The surface this nanobody covers is largely helical, with a patch of aromatic and aliphatic side chains, a helix bearing both charged and polar groups, and a cluster of aspartates. It belongs to a bacterial PIN family protein, the putative toxin component of a toxin-antitoxin system.

Target sequence: MKAVLDTSVLVSGIFWGGQPLKLLELWKKDEIDLLASESILDEYLRTIHRLAQQANRLDLYRAWALMLPSRLRLVTVKKSFKLCRDHDDDMFIDCAISGKAHYIVTGDRDLLVLKQVMSVRIADVKNFLLLI

Starting nanobody: QVKLQQSGGGLVQPGGSLRLSCAASESIENANVVGWYRQAPGNQRELVATIISEDLINYADSVKGRFTISRDNAKNTVYLQMNNLEPGDTAVYYCNLERIISSRRTAEYWGQGTQVTVSS

Modelled complex:
Amino acid sequence: MKAVLDTSVLVSGIFWGGQPLKLLELWKKDEIDLLASESILDEYLRTIHRLAQQANRLDLYRAWALMLPSRLRLVTVKKSFKLCRDHDDDMFIDCAISGKAHYIVTGDRDLLVLKQVMSVRIADVKNFLLLI
Amino acid sequence: QVKLQQSGGGLVQPGGSLRLSCAASESIENANVVGWYRQAPGNQRELVATIISEDLINYADSVKGRFTISRDNAKNTVYLQMNNLEPGDTAVYYCNLERIISSRRTAEYWGQGTQVTVSS
């Protein structure tokens, strides 16, 4: 099972827990593969850094900055499909298609309204966890 | 659109205590950074405290040990307990909610402000 996470799903698991944390635990057990492009990884790291800094926990950022590049399946994006109203969200679709992901996991309604792009399904965390 | 309704505040003598509340119209449980800011007349708004989760809290140096931020996710409410108040704590206090979407996109919401006056 290959998935691309939007940034808010990843950081919610890291900083807030709950269902997004359960998804990250499956990933740590190698039960799912998480794909990311270089642009997505950069956004993950910048967002984790900002949140860790706000909490005065840069140790948390440093741990994730070591782990993410080594554990994510990095994907070279071949084509941009330019499907989203906010072009910053296009990178998740582009990565998922180029990497042949089964899912994009997101809470973003602009992505969820698409339901599916080619062979890639778009689901929230709760529904993703129920389907696997 | 999240609405933030503040309550609490008022006039108190030095050494006194107050508890501020900030009720959100939506869930604040995940991907929301909540904070308290204050602004005294003639000054810039300054950070007082932030809470990401129960274990991820940050305080301004001037309030450490005297103020405690907390949240009740079931009530969608954030609190600021202010103890051992000093005249220098006199300000309008604002709650702030920052909803994280991406590194470039956050939605930011402010409460209406609550006056705190510490006067002998």

Residues are numbered sequentially along each chain, without an antibody numbering scheme. At the outset, the binder's CDR1 and CDR2 loops lie around target F15, W16, L51 and A55, while CDR3 reaches target R50 and the aspartates D86, D88, D89 and D108. All structures and binding changes described here are computer predictions, not laboratory measurements. Each candidate makes one or more swaps in the incumbent, the best design so far, and is compared with it.

## Candidate 1: N30M

Binder N30, in CDR1, only grazes target S12, W16 and G17. With methionine in its place, predicted affinity increases, and the candidate becomes the incumbent. M30 rests against S12 and W16, suggesting that a longer, nonpolar side chain covers this spot better than a small amide. CDR3 also adjusts: its S103 meets target F92, and its R104 forms a salt bridge with target E43.

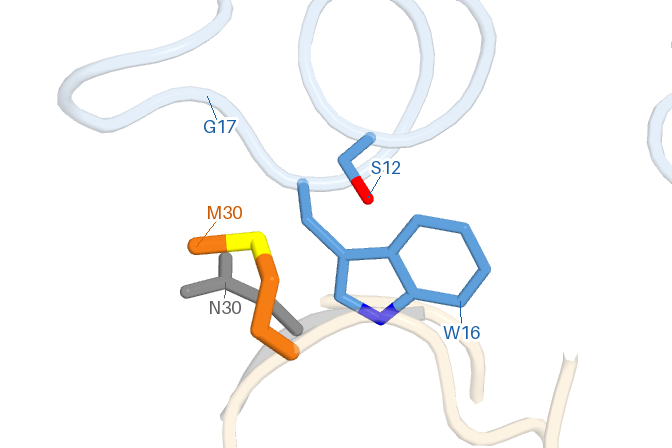
N30M beside target S12, W16 and G17, with the old side chain gray, the new one orange and target residues blue. Here and below, any dashes link polar atoms that lie close in one sampled model; only those that persist from model to model count as bonds in the text.

## Candidate 2: I52Y

In CDR2, I52 sits against target F15, W16 and L51, and its backbone hydrogen-bonds to W16. Swapping it for tyrosine is expected to hurt, so I52 stays. Y52 keeps those contacts and adds packing with A55 and hydrogen bonds to the backbone of L51 and A55. However, binder T50 and S53 lose their bonds to the backbone of target Q54 and F15, so accommodating the ring may cost more than it returns in this setting.

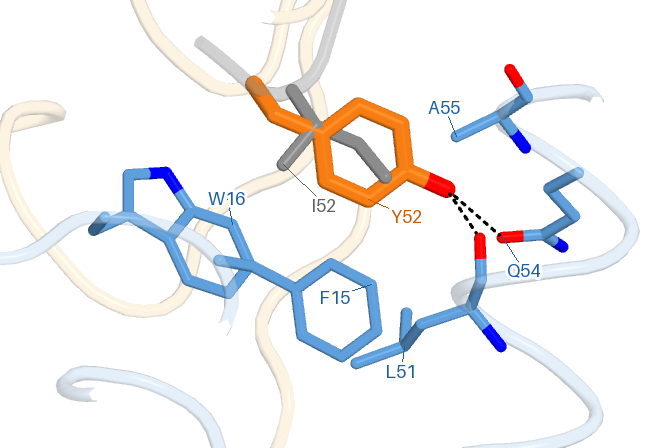
I52Y among target F15, W16, L51, Q54 and A55.

## Candidate 3: A31V

This swap enlarges A31, a CDR1 residue in faint contact with target S12 and W16. Predicted affinity decreases, and alanine is retained. V31 leans on target S8 with no evident loss elsewhere, so the contacts do not explain the result.

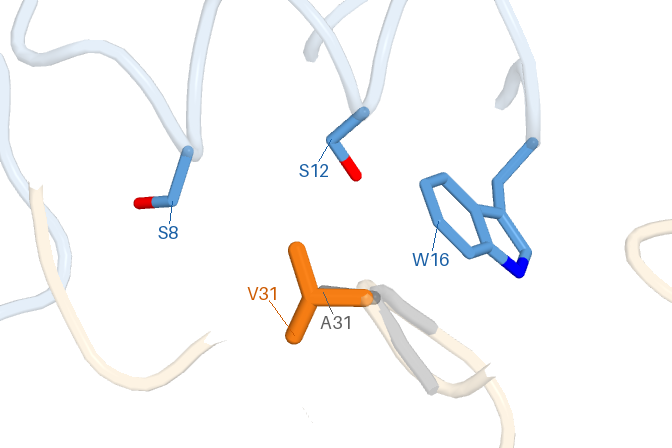
A31V near target S8, S12 and W16.

## Candidate 4: E98A

E98 in CDR3 makes a salt bridge with target R50 and a hydrogen bond to Q54. Cutting it back to alanine is expected to hurt badly, and the incumbent stands. A98 has no stable contact with the target. Binder T106 picks up a bond to R50, but binder T50, S103 and R105 each lose an interaction. The carboxylate probably both balances R50 and helps seat the surrounding loops.

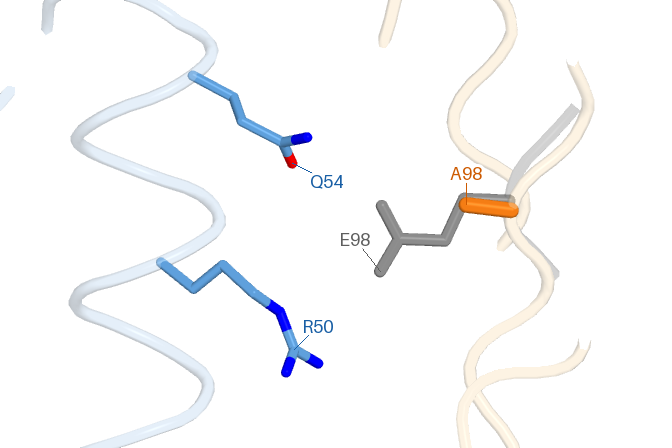
E98A opposite target R50 and Q54.

## Candidate 5: N32D

In the incumbent, N32 of CDR1 just brushes target W16. Aspartate has nearly the same shape, and with it predicted affinity falls sharply, so the swap is dropped. The binder can no longer be placed reliably, leaving no contacts to interpret. One possibility is that a charge is costly to shield from water beside the tryptophan.

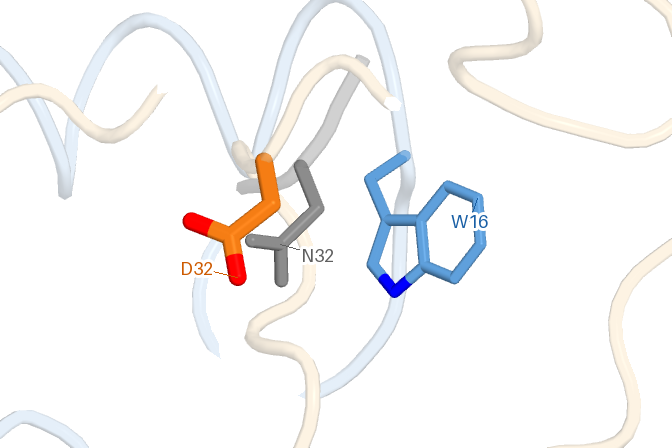
N32D next to target W16.

## Candidate 6: A31M/R104Y

Binder A31 lies at the fringe of target S12 and W16. R104, in CDR3, holds target E43 through a salt bridge and a backbone hydrogen bond, close to the like charge of R46. Together the swaps are expected to hurt, and neither is kept.

M31 spreads over target S8, V11, S12 and W16, while Y104 packs against and hydrogen-bonds to D88. The E43 salt bridge disappears, as does packing by binder V33, S103 and R105 on target W16, F92 and D86. These losses may outweigh the gains, though neither swap can be blamed alone.

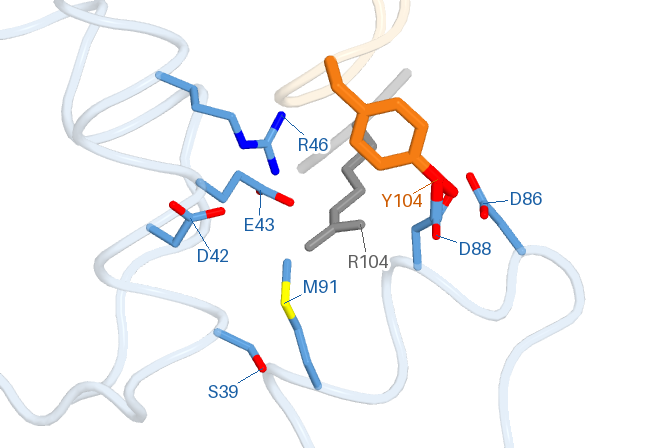
R104Y with nearby target residues including E43, R46, D86 and D88.

## Candidate 7: I52M/E98R

Binder I52 occupies the hydrophobic patch of target F15, W16 and L51, and binder E98 pairs with R50 and Q54. Replacing both lowers predicted affinity, leaving the incumbent in place. M52 trades F15 for Q54 and A55, R98 merely skims Q54, and binder T50 and S103 lose contacts. Removing the R50 salt bridge is a likely cause, consistent with E98A, although the methionine's share is unknown.

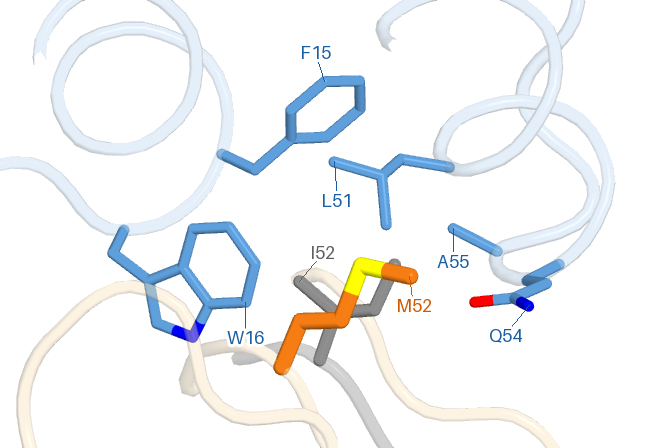
I52M against target F15, W16, L51, Q54 and A55.

## Candidate 8: N32T/I101Q

Binder N32 has only marginal contact with target W16, and I101 in CDR3 has no lasting partner. This pair is expected to help, and both swaps are carried forward.

The backbone of T32 hydrogen-bonds to W16, as that of N32 did in the starting design. Q101 hardly reaches target T7 and S8, but neighboring S102 now lies against target D6 and bonds through its backbone to T7, while binder S103 leaves F92. The benefit may come from how the loops settle, and it cannot be assigned to either swap.

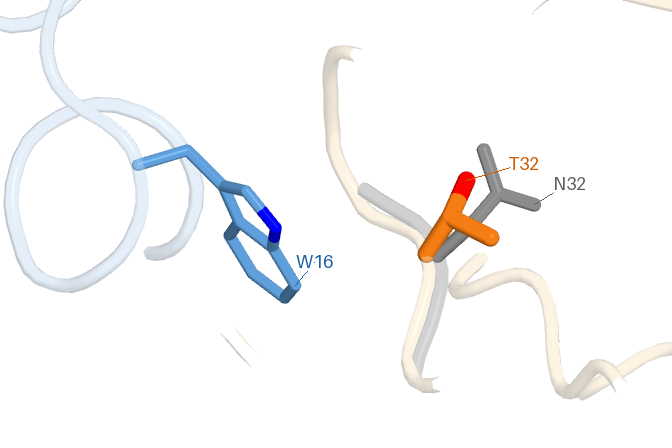
N32T alongside target W16.

## Candidate 9: S53D/L56Y

Both positions are in CDR2, where S53 hydrogen-bonds to the backbone of target F15 and L56 contacts F15, A55 and R57. Predicted affinity goes down, and the pair is set aside. Y56 extends its reach to target L60, but D53 loses the hydrogen bond and scarcely meets F15 and W16. A serine hydroxyl can donate a bond to a backbone carbonyl whereas a carboxylate cannot, which may account for the decline.

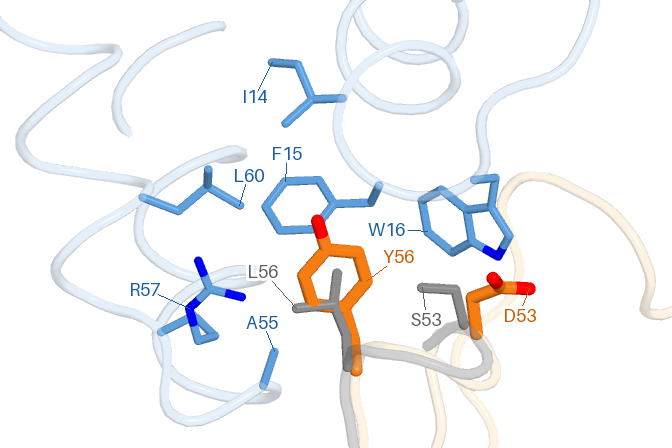
S53D and L56Y around target F15, W16, A55, R57 and L60.

## Candidate 10: I52Y/L56F

Binder I52 and L56 share target F15, with the former also touching W16 and L51 and the latter A55 and R57. Making both aromatic raises predicted affinity and gives a new incumbent.

Y52 adds packing with A55 and a hydrogen bond to the L51 backbone, and F56 exchanges A55 for target L60. Binder M30 shifts off W16 to lie against target V9, S12 and P20, while binder T50 and E98 give up their bonds to Q54. Unlike in candidate 2, binder S53 keeps its bond to F15. The value of Y52 thus seems to depend on its surroundings, which now include F56, T32 and Q101.

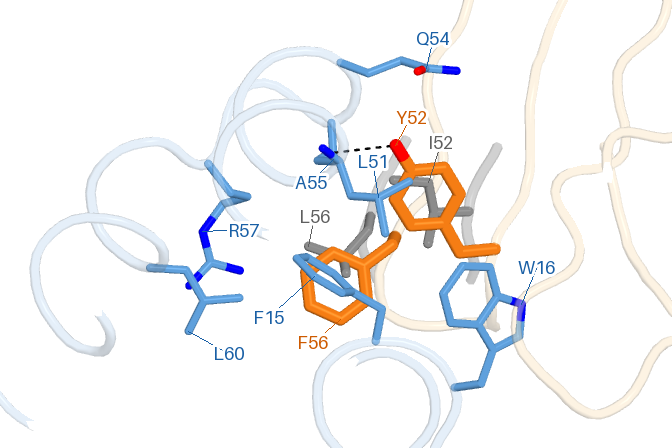
I52Y and L56F with target F15, W16, L51, A55, R57 and L60.

## Candidate 11: T32P/S102V

Binder T32 bonds through its backbone to target W16, and S102 in CDR3 now hydrogen-bonds to target E43. A steep drop in predicted affinity follows the swaps, which are discarded. No dependable model of the complex emerges. Proline lacks a backbone NH and restricts loop shape, and valine lacks serine's hydroxyl, so either could be responsible.

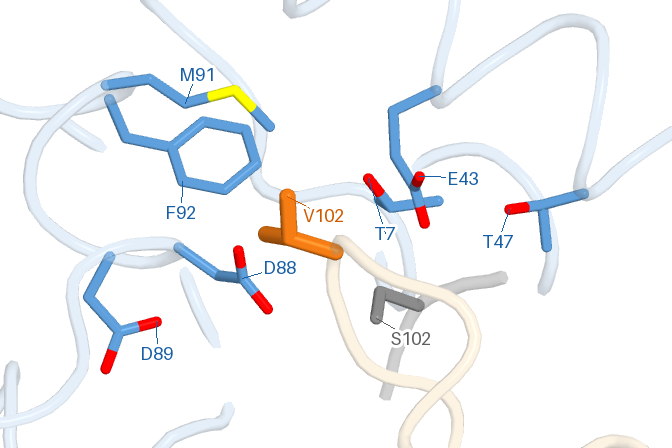
S102V amid target residues including T7, E43, T47 and F92.

## Candidate 12: N58S/S102A

N58 in CDR2 lightly touches target Q54 and N56, while binder S102 bonds to E43. Predicted affinity is essentially unchanged, and the incumbent remains. S58 stays peripheral. A102 nestles against target D6 and D108 and makes backbone bonds to T7. Binder S103 lets go of E43 as R104 takes it up, and binder I100 meets target V11. CDR3 appears to exchange one set of contacts for another of similar worth.

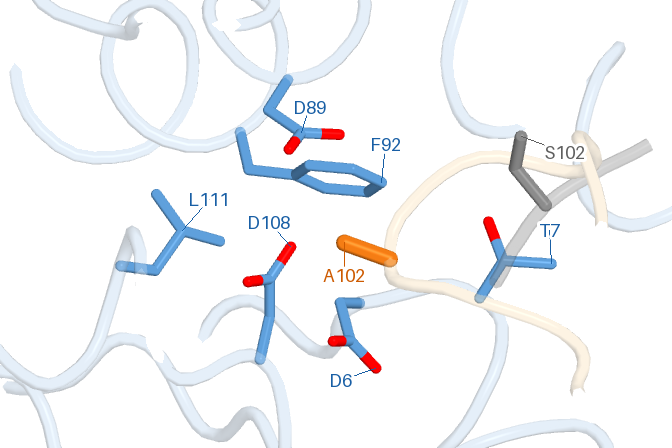
S102A near target D6, T7 and D108, with the old binder laid onto the new pose.

## Candidate 13: T32V/F56I

Binder T32 has its backbone bond to target W16, and F56 spans target F15, R57 and L60. The two swaps are expected to hurt and are not adopted. V32 preserves the bond, but I56 reaches only F15. In CDR1, M30 moves from target V9 to W16 and A31 loses its hold on S8 and S12, while Y52 in CDR2 gains a bond to Q54. Reduced coverage at position 56, the CDR1 shift, or both could explain the loss.

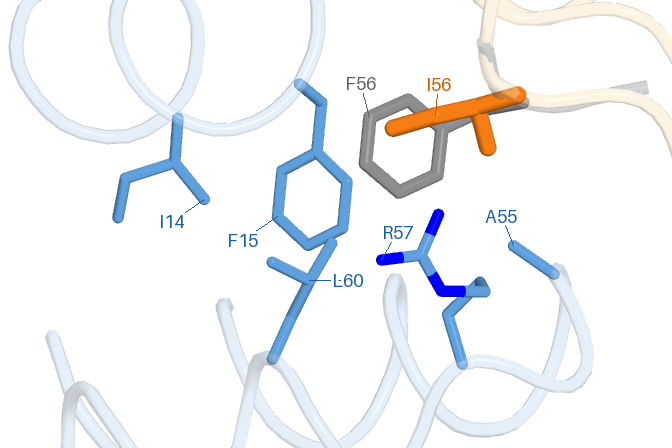
F56I facing target F15, A55, R57 and L60.

## Candidate 14: I100Y

I100 in CDR3 makes a nonpolar contact with target L51. Tyrosine here is expected to hurt greatly, so isoleucine stays. Y100 lies against R50 and L51 and hydrogen-bonds to Q54, as binder E98 does again. Yet M30 slips from target V9 to W16, and A31 loses its S8 and S12 contacts. The bulky ring may change how the binder sits, at the expense of CDR1.

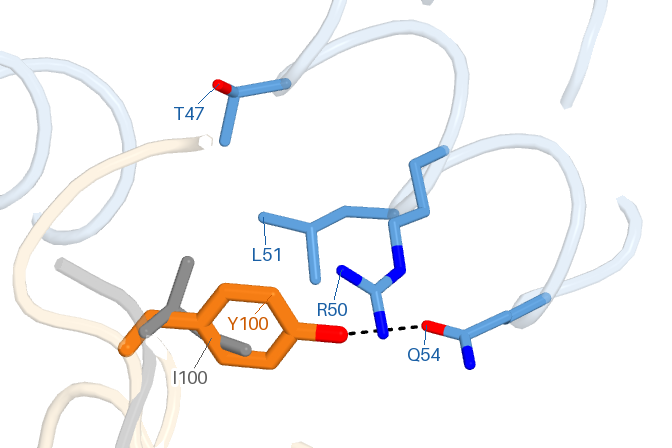
I100Y beside target T47, R50, L51 and Q54.

## Candidate 15: S103L/T106R

Within CDR3, S103 hydrogen-bonds to target E43, R46 and T47 through its side chain and backbone, and T106 sits at the edge of R50. Predicted affinity decreases with this pair, and the incumbent holds. L103 retains only packing against R46, R106 presses a positive charge against R50, and binder M30 loses target V9. Lost hydrogen bonds and charge repulsion are both plausible causes.

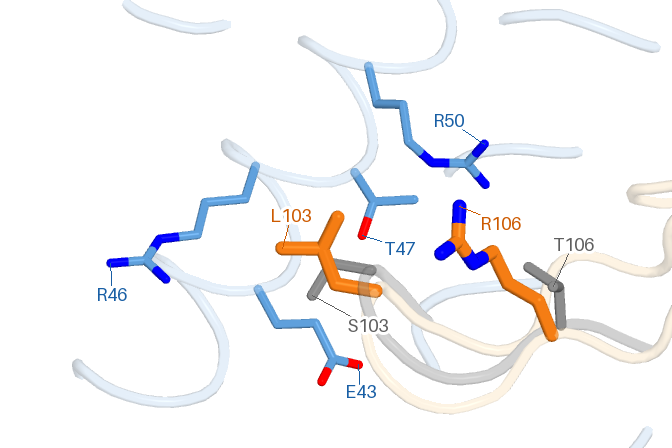
S103L and T106R along target E43, R46, T47 and R50.

## Candidate 16: A31V/S103R

Binder A31 now rests on target S8 and bonds through its backbone to S12, while S103 engages target E43, R46 and T47. The swaps cut predicted affinity severely and are rejected. The binder's placement is too uncertain for contacts to be read. Valine was already unfavorable in candidate 3, and arginine may add crowding and repulsion near R46.

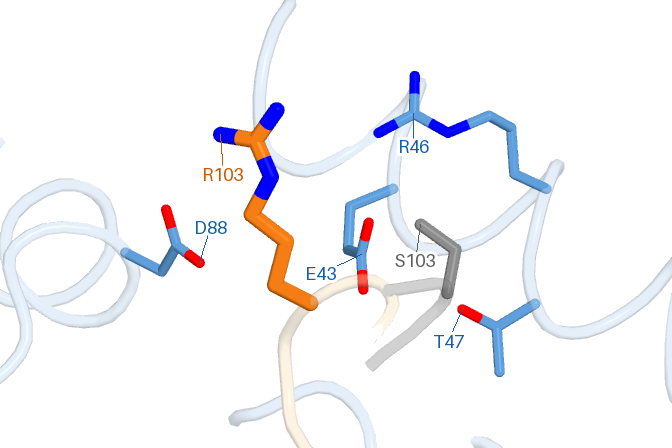
S103R near target E43, R46, T47 and D88, with the variant laid onto the earlier design's pose.

## The resulting design

The best design overall is candidate 10, which carries N30M/N32T/I52Y/L56F/I101Q. Its predicted affinity is far higher than that of the starting nanobody, and its interface is modelled with confidence.

Final sequence: QVKLQQSGGGLVQPGGSLRLSCAASESIEMATVVGWYRQAPGNQRELVATIYSEDFINYADSVKGRFTISRDNAKNTVYLQMNNLEPGDTAVYYCNLERIQSSRRTAEYWGQGTQVTVSS

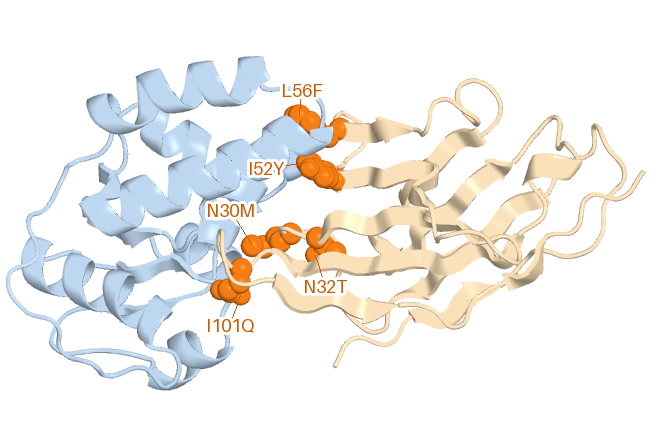
The final complex, with the target pale blue, the binder pale orange and side chains that differ from the start as orange spheres.

The predictions favor a binder that covers the target's F15, W16 and L51 patch with nonpolar surface while keeping the hydrogen bonds around it. In CDR2, that means aromatic residues at 52 and 56 together, with a small hydrogen-bond donor at 53. In CDR1, they favor a flexible nonpolar side chain at 30, a small one at 31 and a neutral threonine at 32, with V33 against target W16.

In CDR3, the clearest preferences are an acidic residue at 98 facing target R50 and a compact aliphatic one at 100 against L51. Serine at 103 appears to suit the polar groups of target E43 and R46, and R105 pairs with target D86 and D89, although no swap tests it. Positions 58 and 102 tolerate the small replacements tried together.

The predictions disfavor removing the acid at 98, placing an acid at 32, and adding bulk at 31 or 100. Paired swaps also argue, less directly, against proline at 32, aspartate at 53, large residues at 103 and positive charge facing target R46 or R50. Extra contacts at a swapped position often fail to raise predicted affinity when other parts of the binder lose theirs.